Mutations in an antibody Fv modeled against a nucleoid-associated protein

The target was a nucleoid-associated protein from the Microgenomates group.

Target sequence: MGLLDGVKQLGDLNQMRKTAQQIQSQLAAERVEVVKQTSKGTLKIVLTGDQKVLEVSLDGVRDYELEAALGEALYKSQMVAASKLQQLSGGMGGLMGGGGQ

Starting heavy and light chains, each numbered sequentially: VH: EVQLVESGGGLVQPGGSLRLSCAASGFTSDYDVIHWVRQAPGKGLEWVASINLYSRSTYYADSVKGRFTISADTSKNTAYLQMNSLRAEDTAVYYCARIQLLLLILYGIYWGQGTLVTVSS VL: DIQMTQSPSSLSASVGDRVTITCRASQSIDDVLAWYQQKPGKAPKLLIYSANSLQSGVPSRFSGSRSGTDFTLTISSLQPEDFATYYCQQDLDYRWTFGQGTKVEIK

In silico complex, binder last:
């Protein structure tokens, strides 16, 4: 059962938003980590389950400018993806009432 | 449904300060992006500032940089625009707007009703 | 920064006319563009999001389209309540930009 089908099973637009927030919160609590040995040192990248940047570091030293830049890139990518899915799904974003009332 | 209510507008002399508030109710997220947009009398819409609630990164239009500060208190579901060193050209209706994106697919953009700031001697 | 160039700045039209308003983005914004209607003394009202998606409650005479970085708002048969100012807005990044606006007036 896909994500959209699961939301529709709840049968209430407000409940759909509540369920989406709960899933988002659960994903935000998850951590995924990549540690890679490179010619420049030990690279570490940590993201949340909902694709927010928590850490980019080399040999234990965080690069806050790179963390911010990657975060901005992910945000733009997510906005493009949302736009495409709303066009294809026939207005799931409209079910959330975007800009409406 | 997200609802936004701006407050804190009023009449102020040049060089003065005001703090605008944008209170949100409904289904808000600590991952939303909040924007302030202003409109001078008879003019178009001008973006002023934004804040990403998760990263706390802030962004400013050149016309207000160094004078205005955007902030948010997520425990109160409220964003703020601190406006210092106000000038006559800052006279405008100030709107707050909120972008919500959940699970990469549930997109919403919401606007408040606006609050008037008049900077005049 | 992404610049939005909107044209025309104003137009006069009669009820029943087909009206076209255009915006050009200075760089790719994909489909991440909104159109707003604003009447005097009111907040902007969202008409179109994601370039061509009609907001709930907006009449079907409004439509949006994209060709590359060129975006178009079309009103297929202008109605008396459509006399307003229209804005395009890129929503791709944290630094929003708006077109200059198009005032649609009754002829």
């Amino acid at each position: 059962m896909g994500l959209l089908d699961g939301v529709k099973q709840l049968g209430d637009l407000n409940q759909m938003r509540k369920t989406a927030q709960q899933i988002q919160s659960q994903l935000a609590a998850e951590r995924v980590e990549v540690v890679k040995q490179t010619s420049k040192g030990t690279l570490k990248i940590v993201l949340t389950g909902d694709q927010k940047v928590l850490e980019v570091s080399l040999d234990g030293v965080r690069d806050y400018e790179l963390e911010a830049a990657l975060g901005e890139a992910l945000y733009k990518s997510q906005m493009v993806a949302a736009s495409k899915l709303q066009q294809l799904s026939g207005g799931m974003g409209g079910l959330m009432g975007g800009g409406g009332q | 449904e997200v609802q936004l209510v701006e407050s804190g507008g009023g009449l102020v002399q040049p060089g003065g300060s005001l703090r605008l508030s944008c209170a949100a109710s409904g289904f808000t997220s600590d991952y939303d992006v909040i924007h302030w947009v202003r409109q001078a009398p008879g003019k178009g819409l001008e973006w002023v500032a934004s804040i990403n609630l998760y990263s706390r990164s802030t962004y400013y239009a050149d016309s207000v940089k160094g004078r205005f500060t955007i902030s948010a208190d997520t425990s109160k579901n409220t964003a703020y625009l601190q406006m210092n060193s106000l000038r006559a050209e800052d006279t405008a209706v100030y709107y707050c707007a909120r972008i919500q994106l959940l699970l990469l697919i549930l997109y919403g953009i919401y606007w408040g009703q606006g609050t008037l700031v008049t900077v005049s001697s | 920064d992404i610049q939005m160039t909107q044209s025309p700045s104003s137009l006069s039209a009669s009820v029943g006319d087909r009206v076209t308003i255009t915006c050009r983005a200075s760089q790719s914004i994909d489909d991440v563009l909104a159109w707003y209607q604003q009447k005097p003394g009111k907040a902007p009202k969202l008409l179109i999001y994601s370039a061509n998606s009609l907001q709930s409650g907006v009449p079907s005479r409004f439509s949006g389209s994209r060709s590359g970085t060129d975006f178009t708002l079309t009103i297929s048969s202008l109605q008396p309540e459509d006399f307003a100012t229209y804005y395009c807005q890129q929503d791709l990044d944290y630094r929003w930009t708006f077109g200059q606006g198009t005032k649609v007036e009754i002829k």

All complexes were modeled, and every binding outcome is a prediction rather than a measurement.

The first candidate combined heavy Y54W, heavy Y107W and light Y49N. Heavy Y54 had packed against target K52 and L54, heavy Y107 against target M79 and Q86, and light Y49 against target Q86. The combination was predicted to boost binding and became the working design. Heavy W54 lay against target K52 and Y75, while heavy W107 and light N49 only grazed the target. The broader ring at heavy 54 may have suited the lysine and tyrosine beside it, but no mutation could be credited individually.

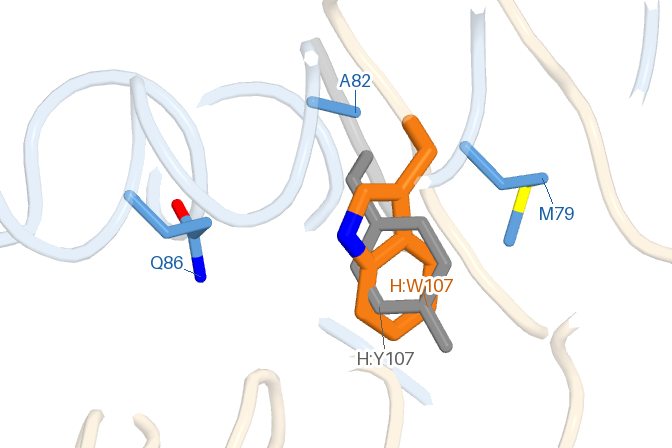
Heavy Y107W is shown with target M79, A82 and Q86, with the old side chain gray, the new one orange and target residues blue. Here and below, any dashes link polar atoms that lie close in one sampled model; the discussion ignores those that don't recur across predictions.

The second candidate carried light N49H, L92P and D93Y. Light N49 had brushed target Q86, and light L92 and D93 had rested on target K76, with D93 close to the like-charged target E72. It underperformed the working design in silico. Light H49 hydrogen-bonded to target Q86 and light Y93 packed on target Y75, K76 and M79, but light P92 made no steady contact, and light D30 lost its hold on target V80 and K84. Proline may have distorted CDR-L3 enough to outweigh the gains.

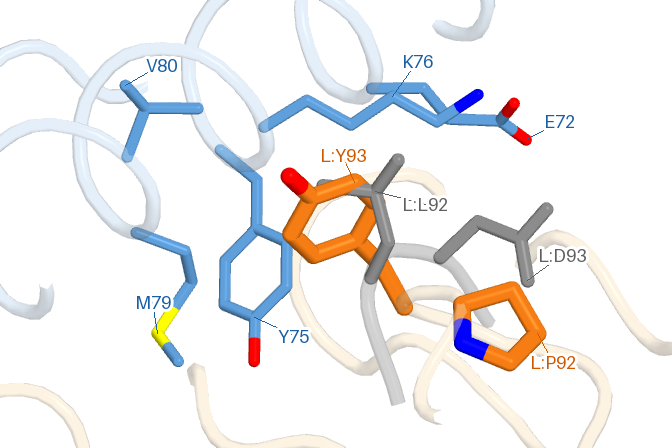
Light D93Y and L92P are shown with target E72, Y75, K76, M79 and V80.

Heavy F27M, heavy V33I and light V32L came next. Heavy F27 had touched target K18 and Q21, heavy V33 target Y75, and light V32 target M79 and V80. Predicted affinity decreased. The replacements kept all those partners and light L32 also reached target S83, but heavy L101 came away from target M79 and light N52 from target Q87. Enlarging the two valines may have crowded a close fit against the helix.

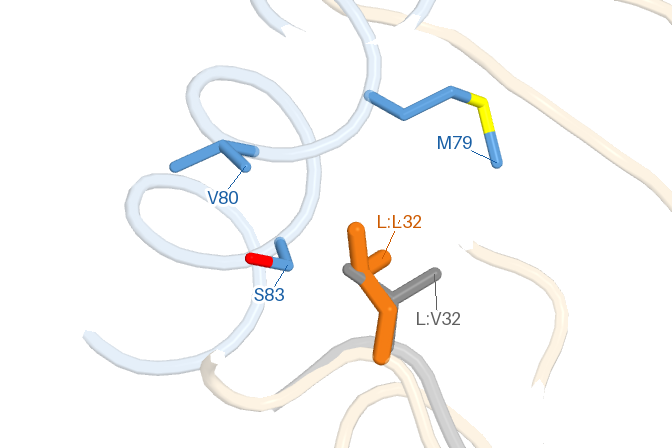
Light V32L is shown with target M79, V80 and S83.

Light D30E lengthened an acidic side chain that had packed on target V80 and formed a salt bridge with target K84. Predicted affinity was essentially unchanged, and the working design was retained. The glutamate still met target V80 but lost the salt bridge, suggesting that this ion pair contributed little.

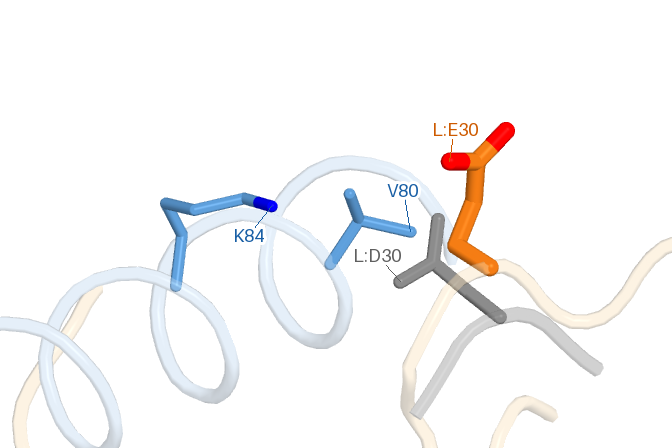
Light D30E is shown with target V80 and K84.

Heavy L104Q replaced a CDR-H3 leucine lying against target D50, Q51 and Q78. This candidate performed on a par with the working design in silico and was not adopted. The glutamine stayed on target Q78 and hydrogen-bonded to target Q51. This polar patch apparently had no particular need for a hydrophobic partner.

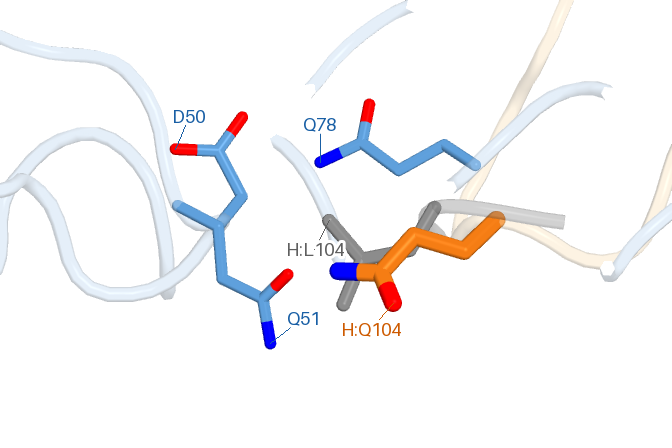
Heavy L104Q is shown with target D50, Q51 and Q78.

The next candidate paired heavy G108N with light D30Y. The glycine had scarcely reached target G97, and the aspartate had contacted target V80 and K84. By the model, it was about as likely to bind as the working design, which stayed in place. Heavy N108 packed on target M96, and light Y30 kept the contact with target V80. The salt bridge again seemed dispensable, although gains elsewhere could have masked a cost.

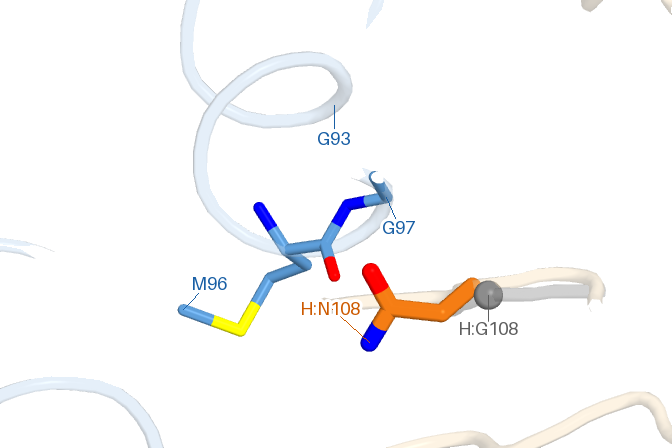
Heavy G108N is shown with target G93, M96 and G97.

Heavy F27A, light V32Q and light D93Y were then tested together. The original residues had touched target K18 and Q21, target M79 and V80, and target K76, respectively. The set was predicted to diminish binding sharply. The model could not place the antibody reliably, so no new contacts could be assigned. Removing an aromatic ring and putting a polar amide against a hydrophobic patch were both plausible causes, and light D93Y could not be excluded.

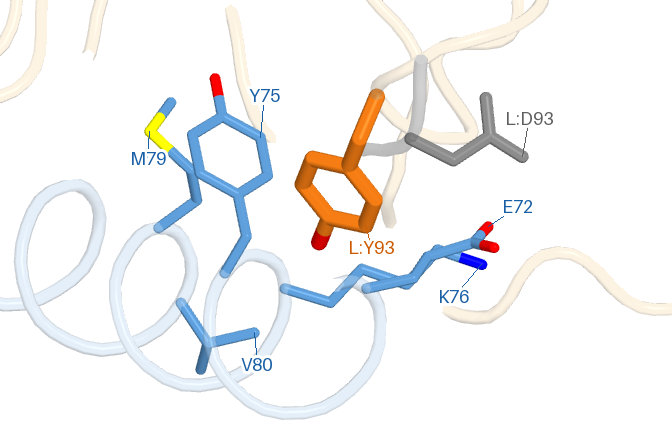
Light D93Y is shown with target E72, Y75, K76, M79 and V80.

Another candidate altered CDR-H3 through heavy L101I and I105N. Heavy L101 had packed on target Y75, Q78 and M79, and heavy I105 on target A81 and L85. It was less likely to bind, by the model. Heavy I101 no longer reached target Q78, and heavy N105 kept only target L85. Asparagine was probably a poor match for that nonpolar surface, though the altered branching at heavy 101 may also have mattered.

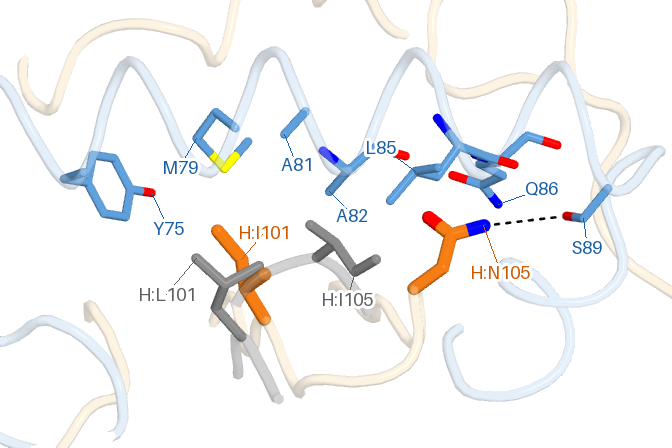
Heavy L101I and I105N are shown with target Y75, M79, A81, A82, L85, Q86 and S89.

Heavy L102N and I109L changed the same loop. Heavy L102 had lain against target Q21 and Q24, whereas heavy I109 had only skimmed target G97 and G99. Predicted affinity decreased steeply, and no dependable binding pose emerged. Losing the leucine's nonpolar packing along the target helix seemed the likelier cause, but the conservative swap at heavy 109 could have affected the loop's shape.

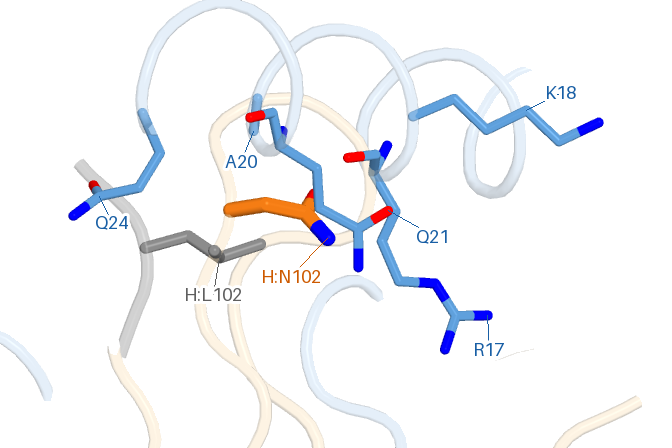
Heavy L102N, overlaid on the earlier design's pose, is shown with target R17, K18, A20, Q21 and Q24.

Light V32A was combined with light N49Y, which restored the starting tyrosine. Light V32 had covered target M79 and V80, and light N49 had lightly touched target Q86. The pair underperformed badly in silico, leaving the antibody's placement uncertain. Because the starting design had accommodated light Y49, suspicion fell mainly on the alanine, which may have been too small to cover the hydrophobic patch.

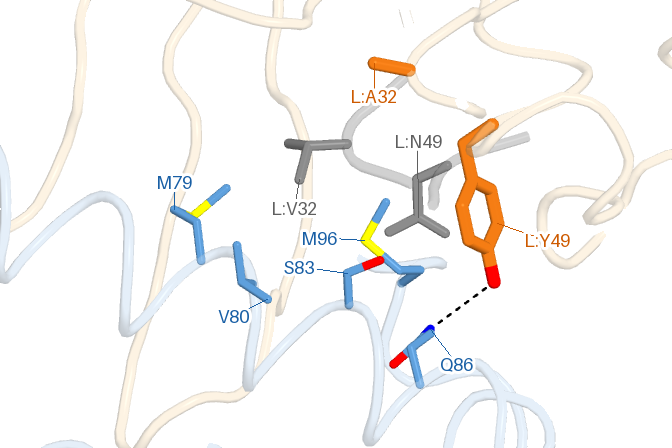
Light N49Y and V32A are shown with target M79, V80, S83, Q86 and M96.

Light D91N and R95Y removed two opposite charges from CDR-L3. Light D91 had made only glancing contact with target M79, and light R95 had no consistent target partner. Predicted affinity increased, and both mutations entered the working design. Neither new residue added a direct contact in this model, but the heavy W107 backbone and light S50 gained hydrogen bonds to target Q86. The benefit may have been indirect, through loop arrangement or a lower cost of burying charge.

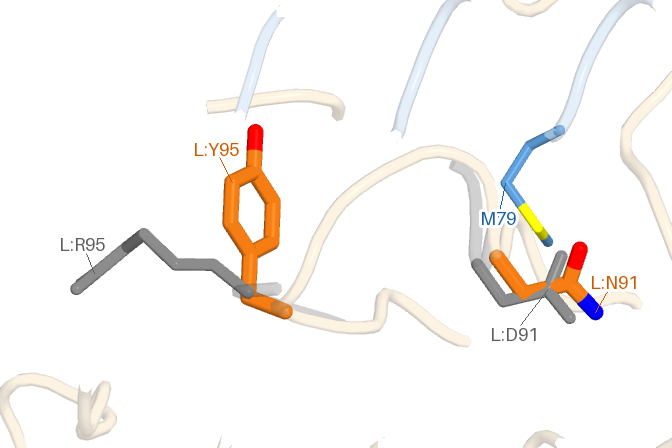
Light D91N and R95Y are shown with target M79.

On that background, heavy L104G removed the side chain that had packed on target Q78. The candidate outperformed the working design in silico and replaced it. The glycine only brushed target A82 and L85. Heavy F27 gained packing on target R17, K18 and Q21, while heavy W107 gave up its contacts with target M79, A82 and Q86. Since the similarly bulky leucine and glutamine had performed alike earlier, the gain probably came from reduced bulk or a more flexible backbone that let CDR-H3 resettle.

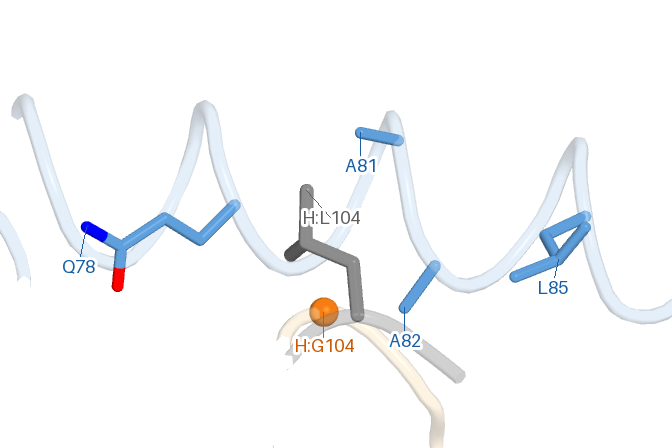
Heavy L104G is shown with target Q78, A81, A82 and L85.

Heavy L106S replaced a leucine in loose contact with target A82, Q86, M96 and G97. The mutation was predicted to diminish binding. The serine remained marginally in touch with target A82 and M96. Such light contacts did not readily explain the result, and the leucine may instead have supported the loop or shielded nearby nonpolar surface.

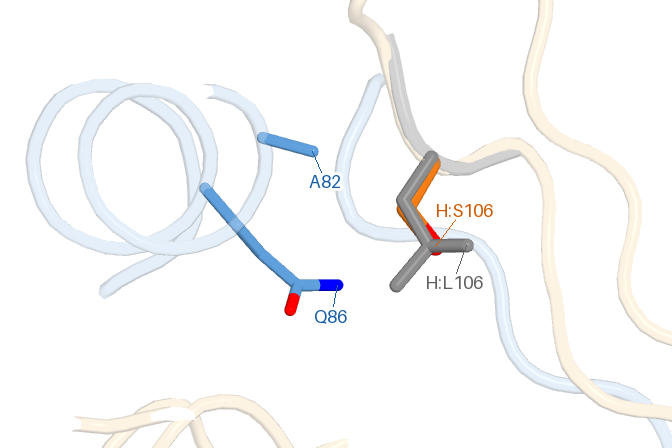
Heavy L106S is shown with target A82 and Q86.

Light L54K introduced a charge at a CDR-L2 position with no lasting target contact. Predicted affinity held about level, and the mutation was not carried forward. The lysine likewise found no steady partner, consistent with a position outside the interface.

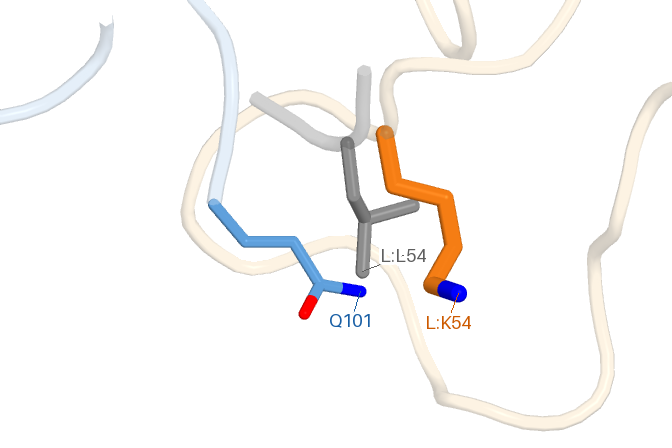
Light L54K is shown with target Q101.

Heavy Q100E and W107F were tested as a pair. Heavy Q100 had hydrogen-bonded to target R17, and heavy W107 had by then settled against target M16 and R17. The model rated this candidate less likely to bind. Heavy E100 formed a salt bridge with target R17 and heavy F107 packed on target L13, R17 and A20, while heavy Y31 lost target Q24. The ion pair may not have repaid the cost of desolvating a carboxylate, or the smaller ring may have fitted less well.

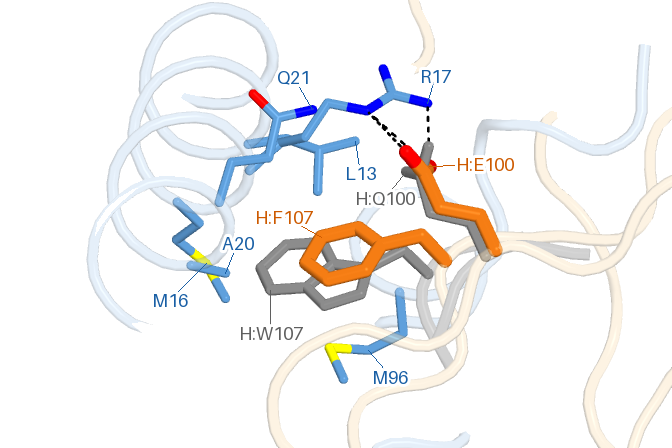
Heavy W107F and Q100E are shown with target L13, M16, R17, A20, Q21 and M96.

Heavy F27H exchanged the ring that had packed on target R17, K18 and Q21. It roughly matched the working design in silico and was set aside. The histidine lay against target N14 and R17, and heavy S29 picked up packing on target Q21. A smaller, more polar ring thus appeared adequate for this polar stretch of helix.

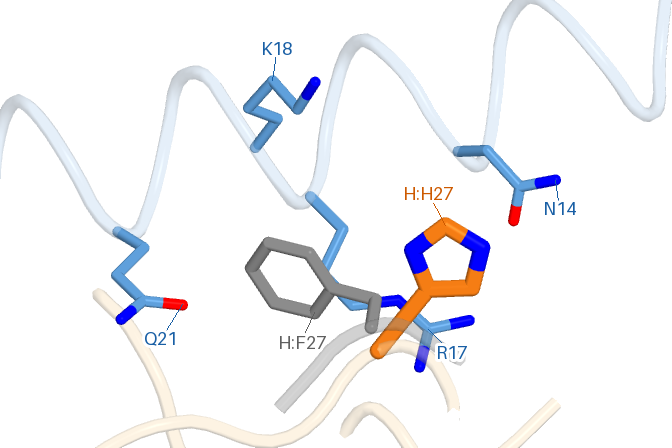
Heavy F27H is shown with target N14, R17, K18 and Q21.

Heavy Y31W enlarged a residue that had packed on target Q24, S25 and A28 and hydrogen-bonded to target S25. Predicted affinity decreased. The tryptophan held no stable contact, and the interactions of heavy F27 and Q100 with target R17 also disappeared. The indole, bulkier and lacking a hydroxyl, probably could not occupy the tyrosine's site.

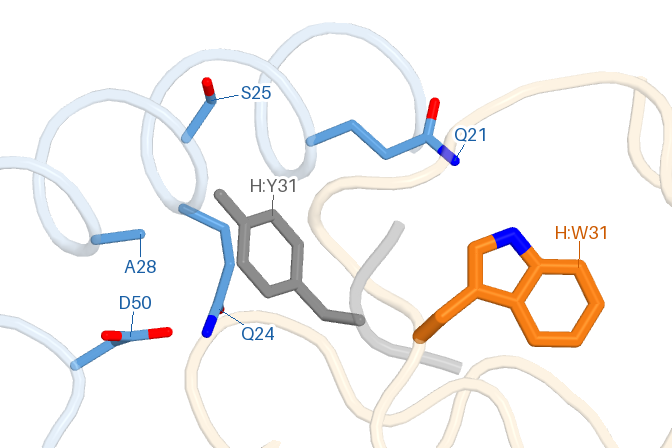
Heavy Y31W is shown with target Q21, Q24, S25, A28 and D50.

The best design overall carried heavy Y54W, L104G and Y107W with light Y49N, D91N and R95Y. It far outperformed the starting design in silico, and its interface was modeled with confidence. In this complex, light N49 hydrogen-bonded to target Q86 and light Y95 to target E72.

Final sequences: VH: EVQLVESGGGLVQPGGSLRLSCAASGFTSDYDVIHWVRQAPGKGLEWVASINLWSRSTYYADSVKGRFTISADTSKNTAYLQMNSLRAEDTAVYYCARIQLLLGILWGIYWGQGTLVTVSS VL: DIQMTQSPSSLSASVGDRVTITCRASQSIDDVLAWYQQKPGKAPKLLINSANSLQSGVPSRFSGSRSGTDFTLTISSLQPEDFATYYCQQNLDYYWTFGQGTKVEIK

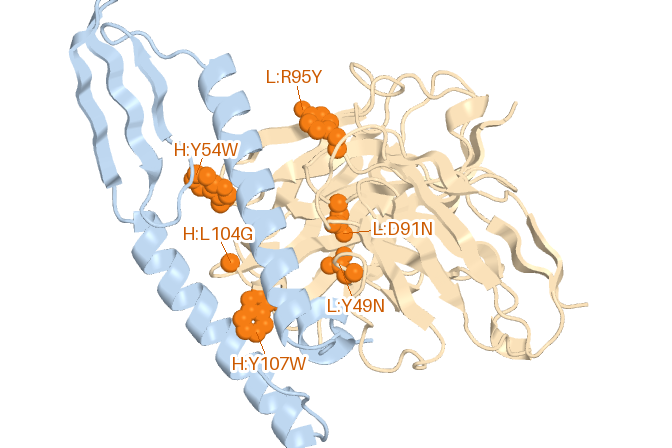
The whole final complex is shown with the target in pale blue, the binder in pale orange and side chains that differ from the start as orange spheres.

Overall, the predictions favored a binder that engaged two helical stretches of the target. Along target M16 to A28, they favored tyrosine at heavy 31, a phenylalanine or histidine ring at heavy 27, leucines at heavy 102 and 103, and heavy Q100 and W107 beside target R17. Along target E72 to Q87, they favored compact valines at light 32 and heavy 33, nonpolar heavy I105 against target L85, and light L92 against target K76. Polar light D31, N49 and S50 supplied hydrogen bonds around target S83 to Q87, and heavy W54 covered target K52. CDR-H3 fared best with glycine at heavy 104 and leucine at heavy 106, and CDR-L3 with neutral residues at light 91 and 95. Light 30 and 54 tolerated change.

The predictions disfavored tryptophan at heavy 31 and serine at heavy 106. On the weaker evidence of combined mutations, they also argued against changing light V32, placing asparagine at heavy 102 or 105, and putting proline or tyrosine at light 92 or 93, respectively. Salt bridges were a poor guide to predicted affinity, which appeared to depend more on side-chain fit and loop shape.